# Fitting an antibody to a mixed polar and hydrophobic surface

A site that mixes charges, amides and hydrophobic side chains poses a chemical problem: a binder must cover the nonpolar surface while compensating the polar groups it strips of water. Here the site belonged to a nonstructural protein from Microviridae sp., and the binder was an antibody Fv.

Target sequence, possibly one domain of the protein: MQKVICSVRDITANVYSNPFTSQNVQTAMRDFAHACRDEASQLFKNPEDFQLFQLGTFDDDLGVIVGSEPKLVANATQFSLSKGE

Starting design: VH: DVQLQESGPSLVKPSQTLSLTCSVTGDSITNSAWSWIRKFPGNRLEYMGYVFDEEFLRYNPSLKSRISITRDTSKNQYYLDLNSVTTEDTATYYCANGNFEYWGQGTLVTVSA VL: DIVLTQSPATLSVTPGNSVSLSCRASQSARLNLHWYQQKSHESPRLLIKYANQRNSGIPSRFRGRGRGTRFRLSINSVETEDFGMYFCQQLSKLPYTFGGGTKLEIK

A model of the two together, with the target as the first chain:
Amino acid sequence: MQKVICSVRDITANVYSNPFTSQNVQTAMRDFAHACRDEASQLFKNPEDFQLFQLGTFDDDLGVIVGSEPKLVANATQFSLSKGE
Amino acid sequence: DVQLQESGPSLVKPSQTLSLTCSVTGDSITNSAWSWIRKFPGNRLEYMGYVFDEEFLRYNPSLKSRISITRDTSKNQYYLDLNSVTTEDTATYYCANGNFEYWGQGTLVTVSA
Amino acid sequence: DIVLTQSPATLSVTPGNSVSLSCRASQSARLNLHWYQQKSHESPRLLIKYANQRNSGIPSRFRGRGRGTRFRLSINSVETEDFGMYFCQQLSKLPYTFGGGTKLEIK
Repeated sequence: MQKVICSVRDITANVYSNPFTSQNVQTAMRDFAHACRDEASQLFKNPEDFQLFQLGTFDDDLGVIVGSEPKLVANATQFSLSKGE
Repeated sequence: DVQLQESGPSLVKPSQTLSLTCSVTGDSITNSAWSWIRKFPGNRLEYMGYVFDEEFLRYNPSLKSRISITRDTSKNQYYLDLNSVTTEDTATYYCANGNFEYWGQGTLVTVSA
Repeated sequence: DIVLTQSPATLSVTPGNSVSLSCRASQSARLNLHWYQQKSHESPRLLIKYANQRNSGIPSRFRGRGRGTRFRLSINSVETEDFGMYFCQQLSKLPYTFGGGTKLEIK
């Protein structure tokens, strides 16, 4: 099965999180969106700082990672709630 | 190579609903949030909103309950419905992906009696 | 809403000269600012992402800088294909507002 490898970038610090896998981009985006609404998360507290990127793929049958140029998938500000919503 | 194309009527009468379709090729629409933007006469651009899925979507408060953005993953299309239009809704309408790297060509919609 | 004010409204330049366009935000957008070029009868073309990152395929003569409330787009040695409208957009807070644009025209 081919999974996606993703990372959350902190734009201000210009650093990527430890990478993680997800079933597909849609699942990664949904998990990211829920994290943006979790009051304990940094994505909720500072959405302007965080982006979700896809870095490559991982084939869990073959044990092969294929990297790619980082592809922006979503901004945390897309999913954050503002007051009065 | 991702491509977006708007389609729909070029003329809509006041009080009717403006309905547009954005057709996406080259990628699945499940891989992004998808936006509508419009450009009024006089070069003013307005962000209208986006849809990712039925839980995660947002609309510009200036459009309030008049706007609906939906998608159909089986057709790889997403849609704009703008209710109760007036001549002030005359604009060129663009679809774009969530990070604004890909835009459609735009479609001019005139609201006129 | 975050208001973006672009200046000047019109900028006349002889090809080969360099220019700088301004975008000012009513509140901090941090680095969350895009620059677009739009020519007549075309869709917007994303030039600069997140204040200072050139989009794929954009010539190196385009450079973005700034953060917070003050941003600039520089075009070194303007070419004839560069004339048109330039817009900034903030992505810090929904709705993702746009500036009013700068028209770059031949002198």

All structures and outcomes were computed, and none was tested experimentally. Numbering runs sequentially along each chain. Binder residues carry VH or VL, and unprefixed residues belong to the target. Each candidate was made from, and compared with, the incumbent, the best design so far.

## The VH loops and neighbouring VL contacts

The first candidate was VH D53W + VH R58H + VL L91Q. VH D53 had formed a salt bridge with R30, VH R58 had bonded to E85 and the S80 backbone, and the VL L91 backbone had hydrogen-bonded to T77. The predicted loss was large. The binder could not be placed reliably, perhaps because the charge pairs were gone.

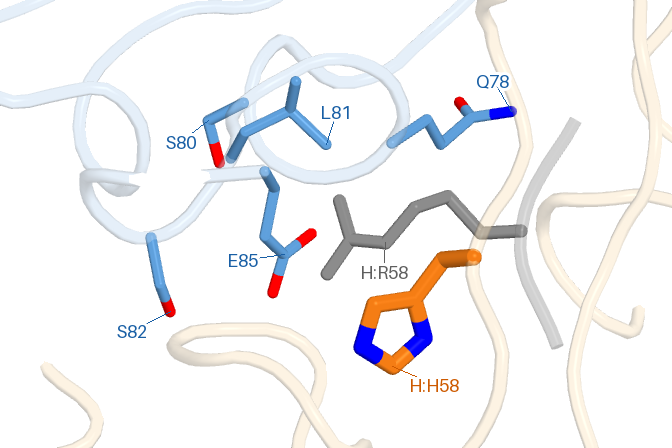
VH R58H near target S80 and E85, with the old side chain gray, the new one orange and target residues blue. Only one of the repeated predictions is pictured each time, with dashes for its possible hydrogen bonds; a bond that most other predictions lack is treated as absent in the text.

VH N99L replaced an asparagine that lay against L72 and hydrogen-bonded to its backbone. The ranking hardly moved, and the incumbent stayed. Leucine touched L72, V73 and A74, so broader packing may have offset the missing bond.

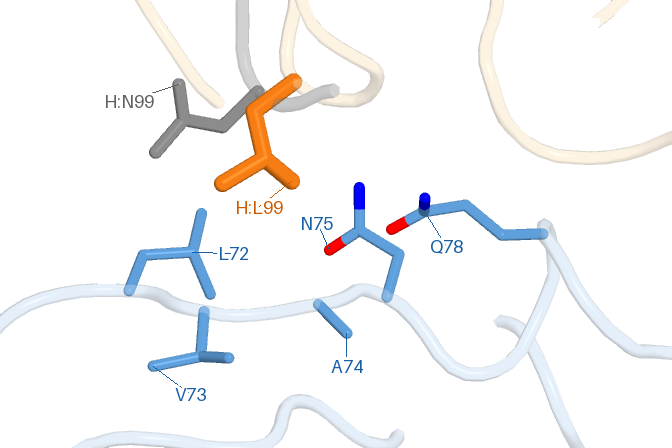
VH N99L beside target L72, V73 and A74.

VH F52W + VL Y50F altered two rings. VH F52 had rested against M29, R30 and F79, while VL Y50 had touched I11 and L72 and hydrogen-bonded to Q51 and N75. This candidate ranked far lower, with no dependable binding geometry. Either added bulk or the missing hydroxyl could have been responsible.

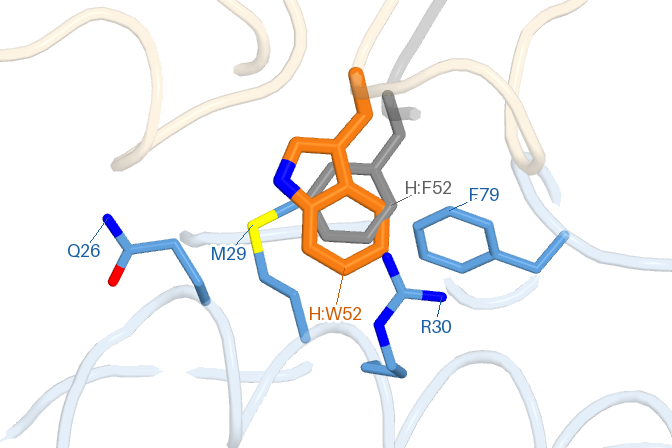
VH F52W among target M29, R30 and F79.

In VH S32G + VL Y96F, the serine had only grazed M29, whereas the tyrosine had packed against and hydrogen-bonded to T77 and Q78. A predicted gain made this the incumbent. Glycine still grazed M29, phenylalanine kept the packing, and VH F52 reached Q26. The hydroxyl's bonds appeared dispensable, though neither substitution could be credited alone.

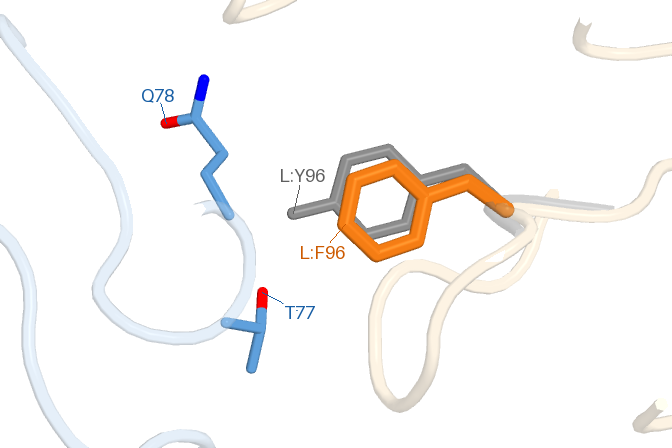
VL Y96F beside target T77 and Q78.

VH D53Q + VH E55S neutralized two carboxylates, both paired with R30 in the incumbent. The predicted effect was strongly negative. No trustworthy complex emerged, suggesting that R30 needed an acidic partner.

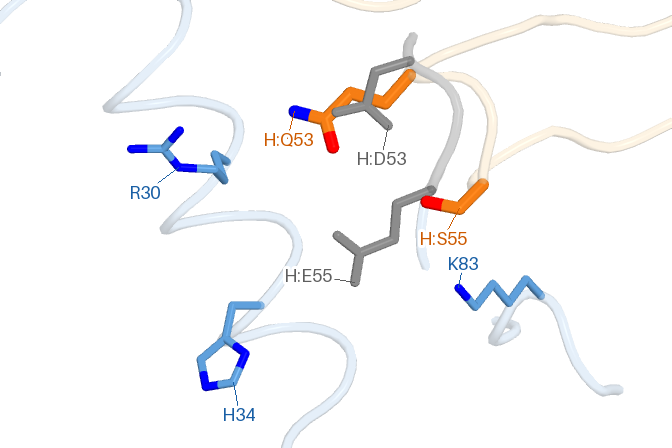
VH D53Q + VH E55S near target R30 and H34.

VH N99L + VL R30K again removed the bond to the L72 backbone, and exchanged an arginine that touched E48 and paired with D49. The modelled interaction grew stronger, and both were kept. Leucine spanned L72 to A74 and lysine retained the salt bridge, although VH D27 lost its own with K71. Leucine's earlier neutrality pointed toward the lysine or the combination, but the background had also changed.

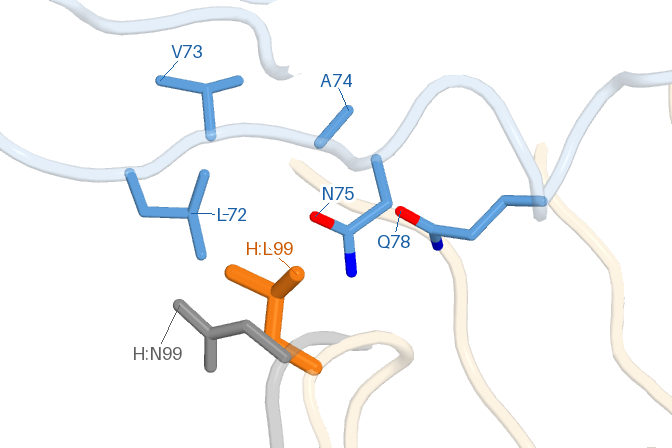
VH N99L alongside target L72, V73 and A74.

## The E48 patch and the helical face

VL N32Y replaced an asparagine that hydrogen-bonded to the E48 backbone. It ranked higher and was carried forward. Tyrosine preserved that bond while contacting I11, E48, N75 and T77. Its ring probably filled available space without sacrificing the polar contact, outweighing some packing lost elsewhere.

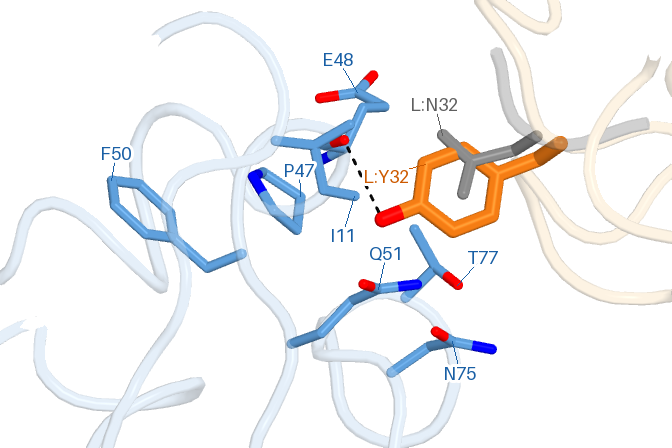
VL N32Y among target I11, E48, N75 and T77.

Next came VH T30S + VH F56T + VL Y50I. The threonine had touched Q26, the phenylalanine had covered A33, H34, R37 and F79, and the tyrosine had engaged L72 and N75. A large predicted loss followed. VH T56 hydrogen-bonded to R37 but left A33 and H34 uncovered, the other replacements made only glancing contact, and the R30 salt bridges disappeared. The smaller side chains probably covered too little.

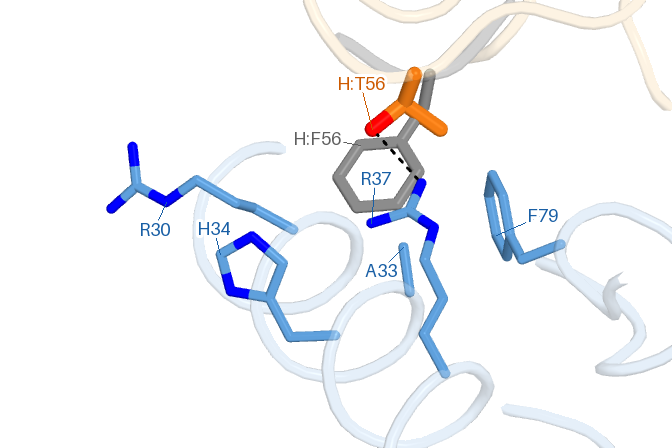
VH F56T facing target A33, H34, R37 and F79.

VH A33I + VH R58F + VL L31G changed an alanine that brushed M29 and Q78, an arginine bonded to the S80 backbone but close to R37, and a leucine that skimmed I11. The predicted effect was positive, and all three entered the incumbent. Isoleucine nestled against M29, Q78 and F79, phenylalanine grazed L81, and glycine made no lasting contact. The VH G98 backbone also gained a hydrogen bond to Q78. Fuller packing and relief of charge repulsion were both plausible causes.

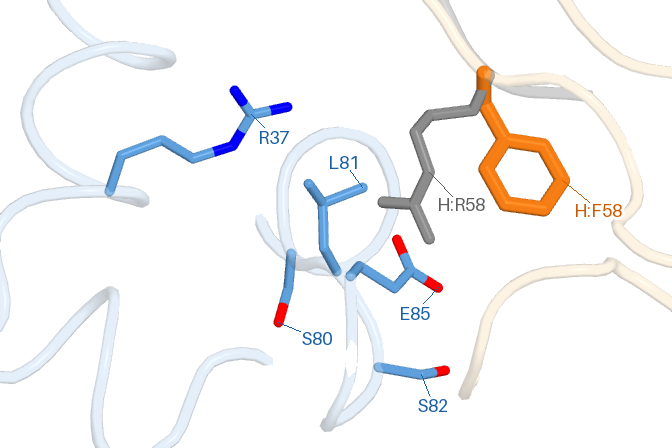
VH R58F near target R37, S80 and L81.

VL Y32I removed the tyrosine that bonded to the E48 backbone and lay against E48, N75 and T77. The modelled interaction weakened. Isoleucine kept only the packing with E48, and VL Y50 lost packing with L72 and N75. Hydrophobicity alone seemed a poor replacement for tyrosine's reach and hydroxyl.

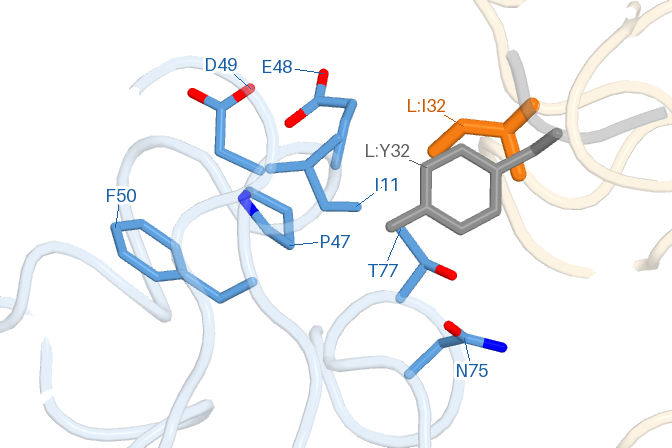
VL Y32I near target E48, N75 and T77.

VL Y32E + VL L94G + VL F96L replaced the same tyrosine, a leucine loosely touching T77, Q78, S80 and S82, and the ring against Q78. The candidate ranked far below the incumbent. Glutamate made only faint contacts, while the other two positions now met L81. Lost aromatic packing and an acid near E48 were likely liabilities.

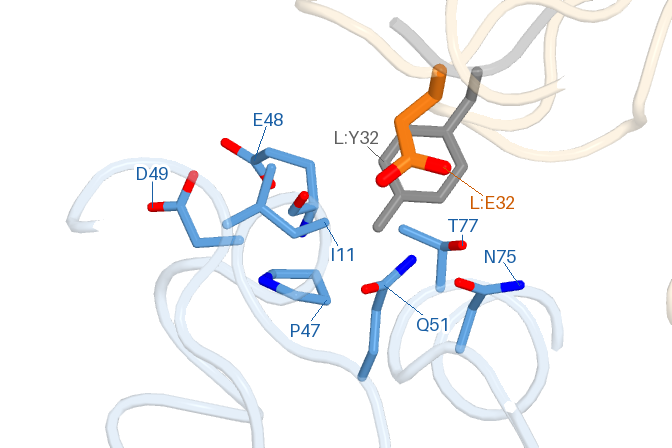
VL Y32E near target E48, D49 and N75.

VH N31I + VH D53Q + VH F56S changed a light contact with V25, Q26 and M29, a salt bridge to R30, and the ring over A33, H34, R37 and F79. The modelled interaction became much weaker. Isoleucine met V25 and Q26, and glutamine bonded to the Q26 backbone, but serine found no steady partner. These contacts apparently could not repay the loss of ring and charge.

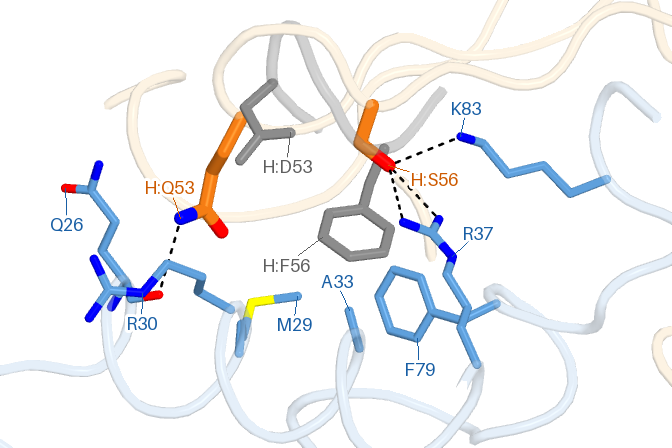
VH D53Q + VH F56S near target Q26, R30 and F79.

## The L72 to N75 stretch and adjoining acidic patch

VH L99F enlarged the side chain resting on L72. The predicted effect was neutral, so leucine stayed. Phenylalanine additionally reached V73 and A74, but VL Y50 lost packing with N75, possibly cancelling any benefit.

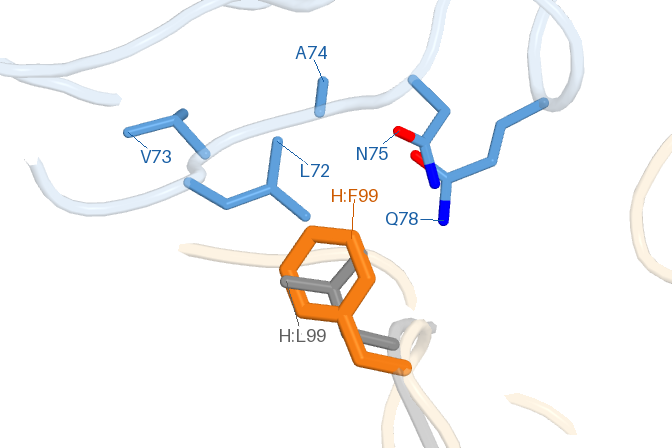
VH L99F beside target L72, V73 and A74.

VH G32D + VL Y32D + VL F96L altered the glycine near M29, the tyrosine across E48, N75 and T77, and the phenylalanine against Q78. The result was a large predicted loss. VH D32 merely brushed M29, VL D32 grazed I11 and E48, and VL L96 held no stable contact. Removing both rings and placing an acid near E48 again offered a likely explanation.

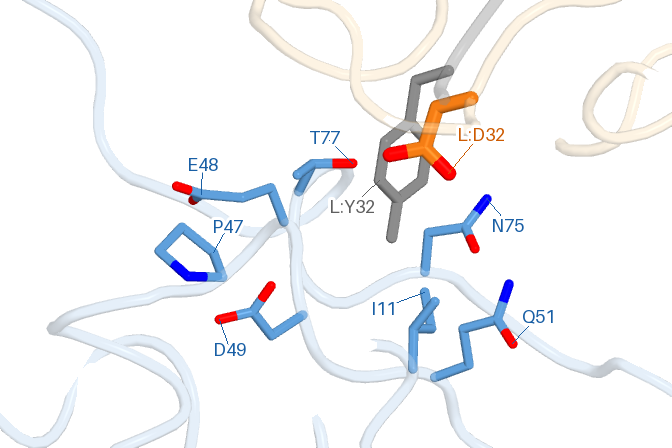
VL Y32D near target I11, E48 and D49.

VL Y32R + VL L94P exchanged the tyrosine at E48 and the leucine lying loosely near Q78. This pair ranked far lower. Arginine hydrogen-bonded to N75 and the E48 backbone but missed T77, proline met L81, and VL K30 lost its salt bridge to D49. A positive charge may not have replaced the ring's fit, although proline could also have distorted its loop.

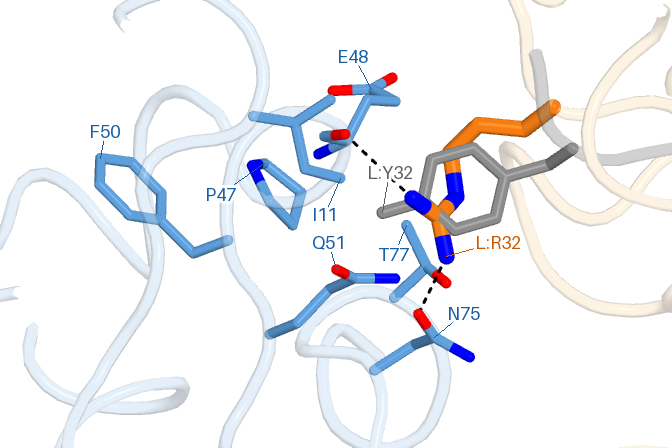
VL Y32R among target E48, N75 and T77.

VH F58I + VL Y32E + VL Y50W replaced the ring grazing L81, the tyrosine bonded to E48, and the tyrosine on L72 and N75. The predicted effect was sharply negative. Isoleucine and glutamate made only marginal contacts, while tryptophan kept the packing without the N75 hydrogen bond. An acid near E48 was again suspect, though never tested alone.

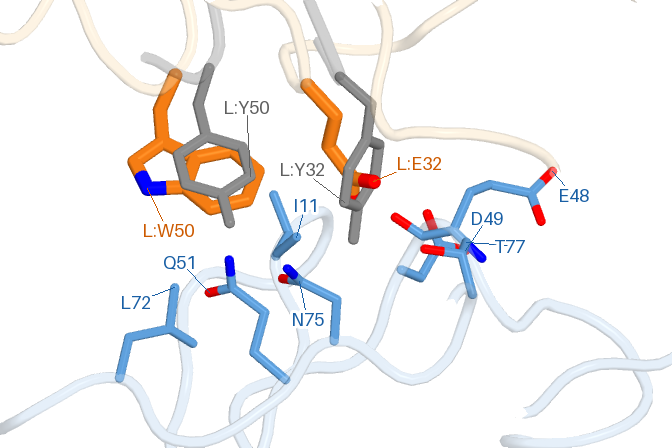
VL Y32E + VL Y50W near target E48, L72 and N75.

## The whole interface

The best design ranked far above the start and carried VH S32G + VH A33I + VH R58F + VH N99L + VL R30K + VL L31G + VL N32Y + VL Y96F.

Its sequence: VH: DVQLQESGPSLVKPSQTLSLTCSVTGDSITNGIWSWIRKFPGNRLEYMGYVFDEEFLFYNPSLKSRISITRDTSKNQYYLDLNSVTTEDTATYYCANGLFEYWGQGTLVTVSA VL: DIVLTQSPATLSVTPGNSVSLSCRASQSAKGYLHWYQQKSHESPRLLIKYANQRNSGIPSRFRGRGRGTRFRLSINSVETEDFGMYFCQQLSKLPFTFGGGTKLEIK

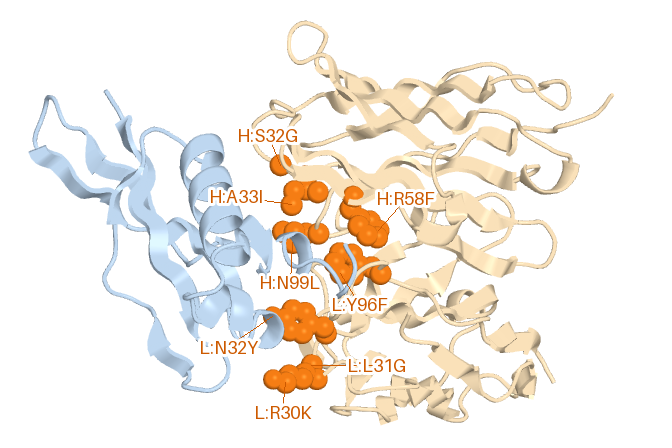
The final complex, with the target pale blue, the binder pale orange and side chains differing from the start as orange spheres.

On the helical face, the predictions favored hydrophobic coverage of M29 and F79 by VH I33, VH F52 and VH F56, with the acids VH D53 and VH E55 facing R30. Around Q78, they favored the rings of VH Y50 and VL F96. Near E48 and N75, they favored rings that also hydrogen-bond, VL Y50 and especially VL Y32, whose value was isolated by single substitutions, while VL K30 paired with D49. VH position 99 tolerated asparagine, leucine or phenylalanine.

The predictions disfavored shrinking the contacting aromatics, neutralizing the partners of R30, and putting an aliphatic or charged residue at VL position 32. Most of these cautions came from combined substitutions, so the cost of each remained uncertain.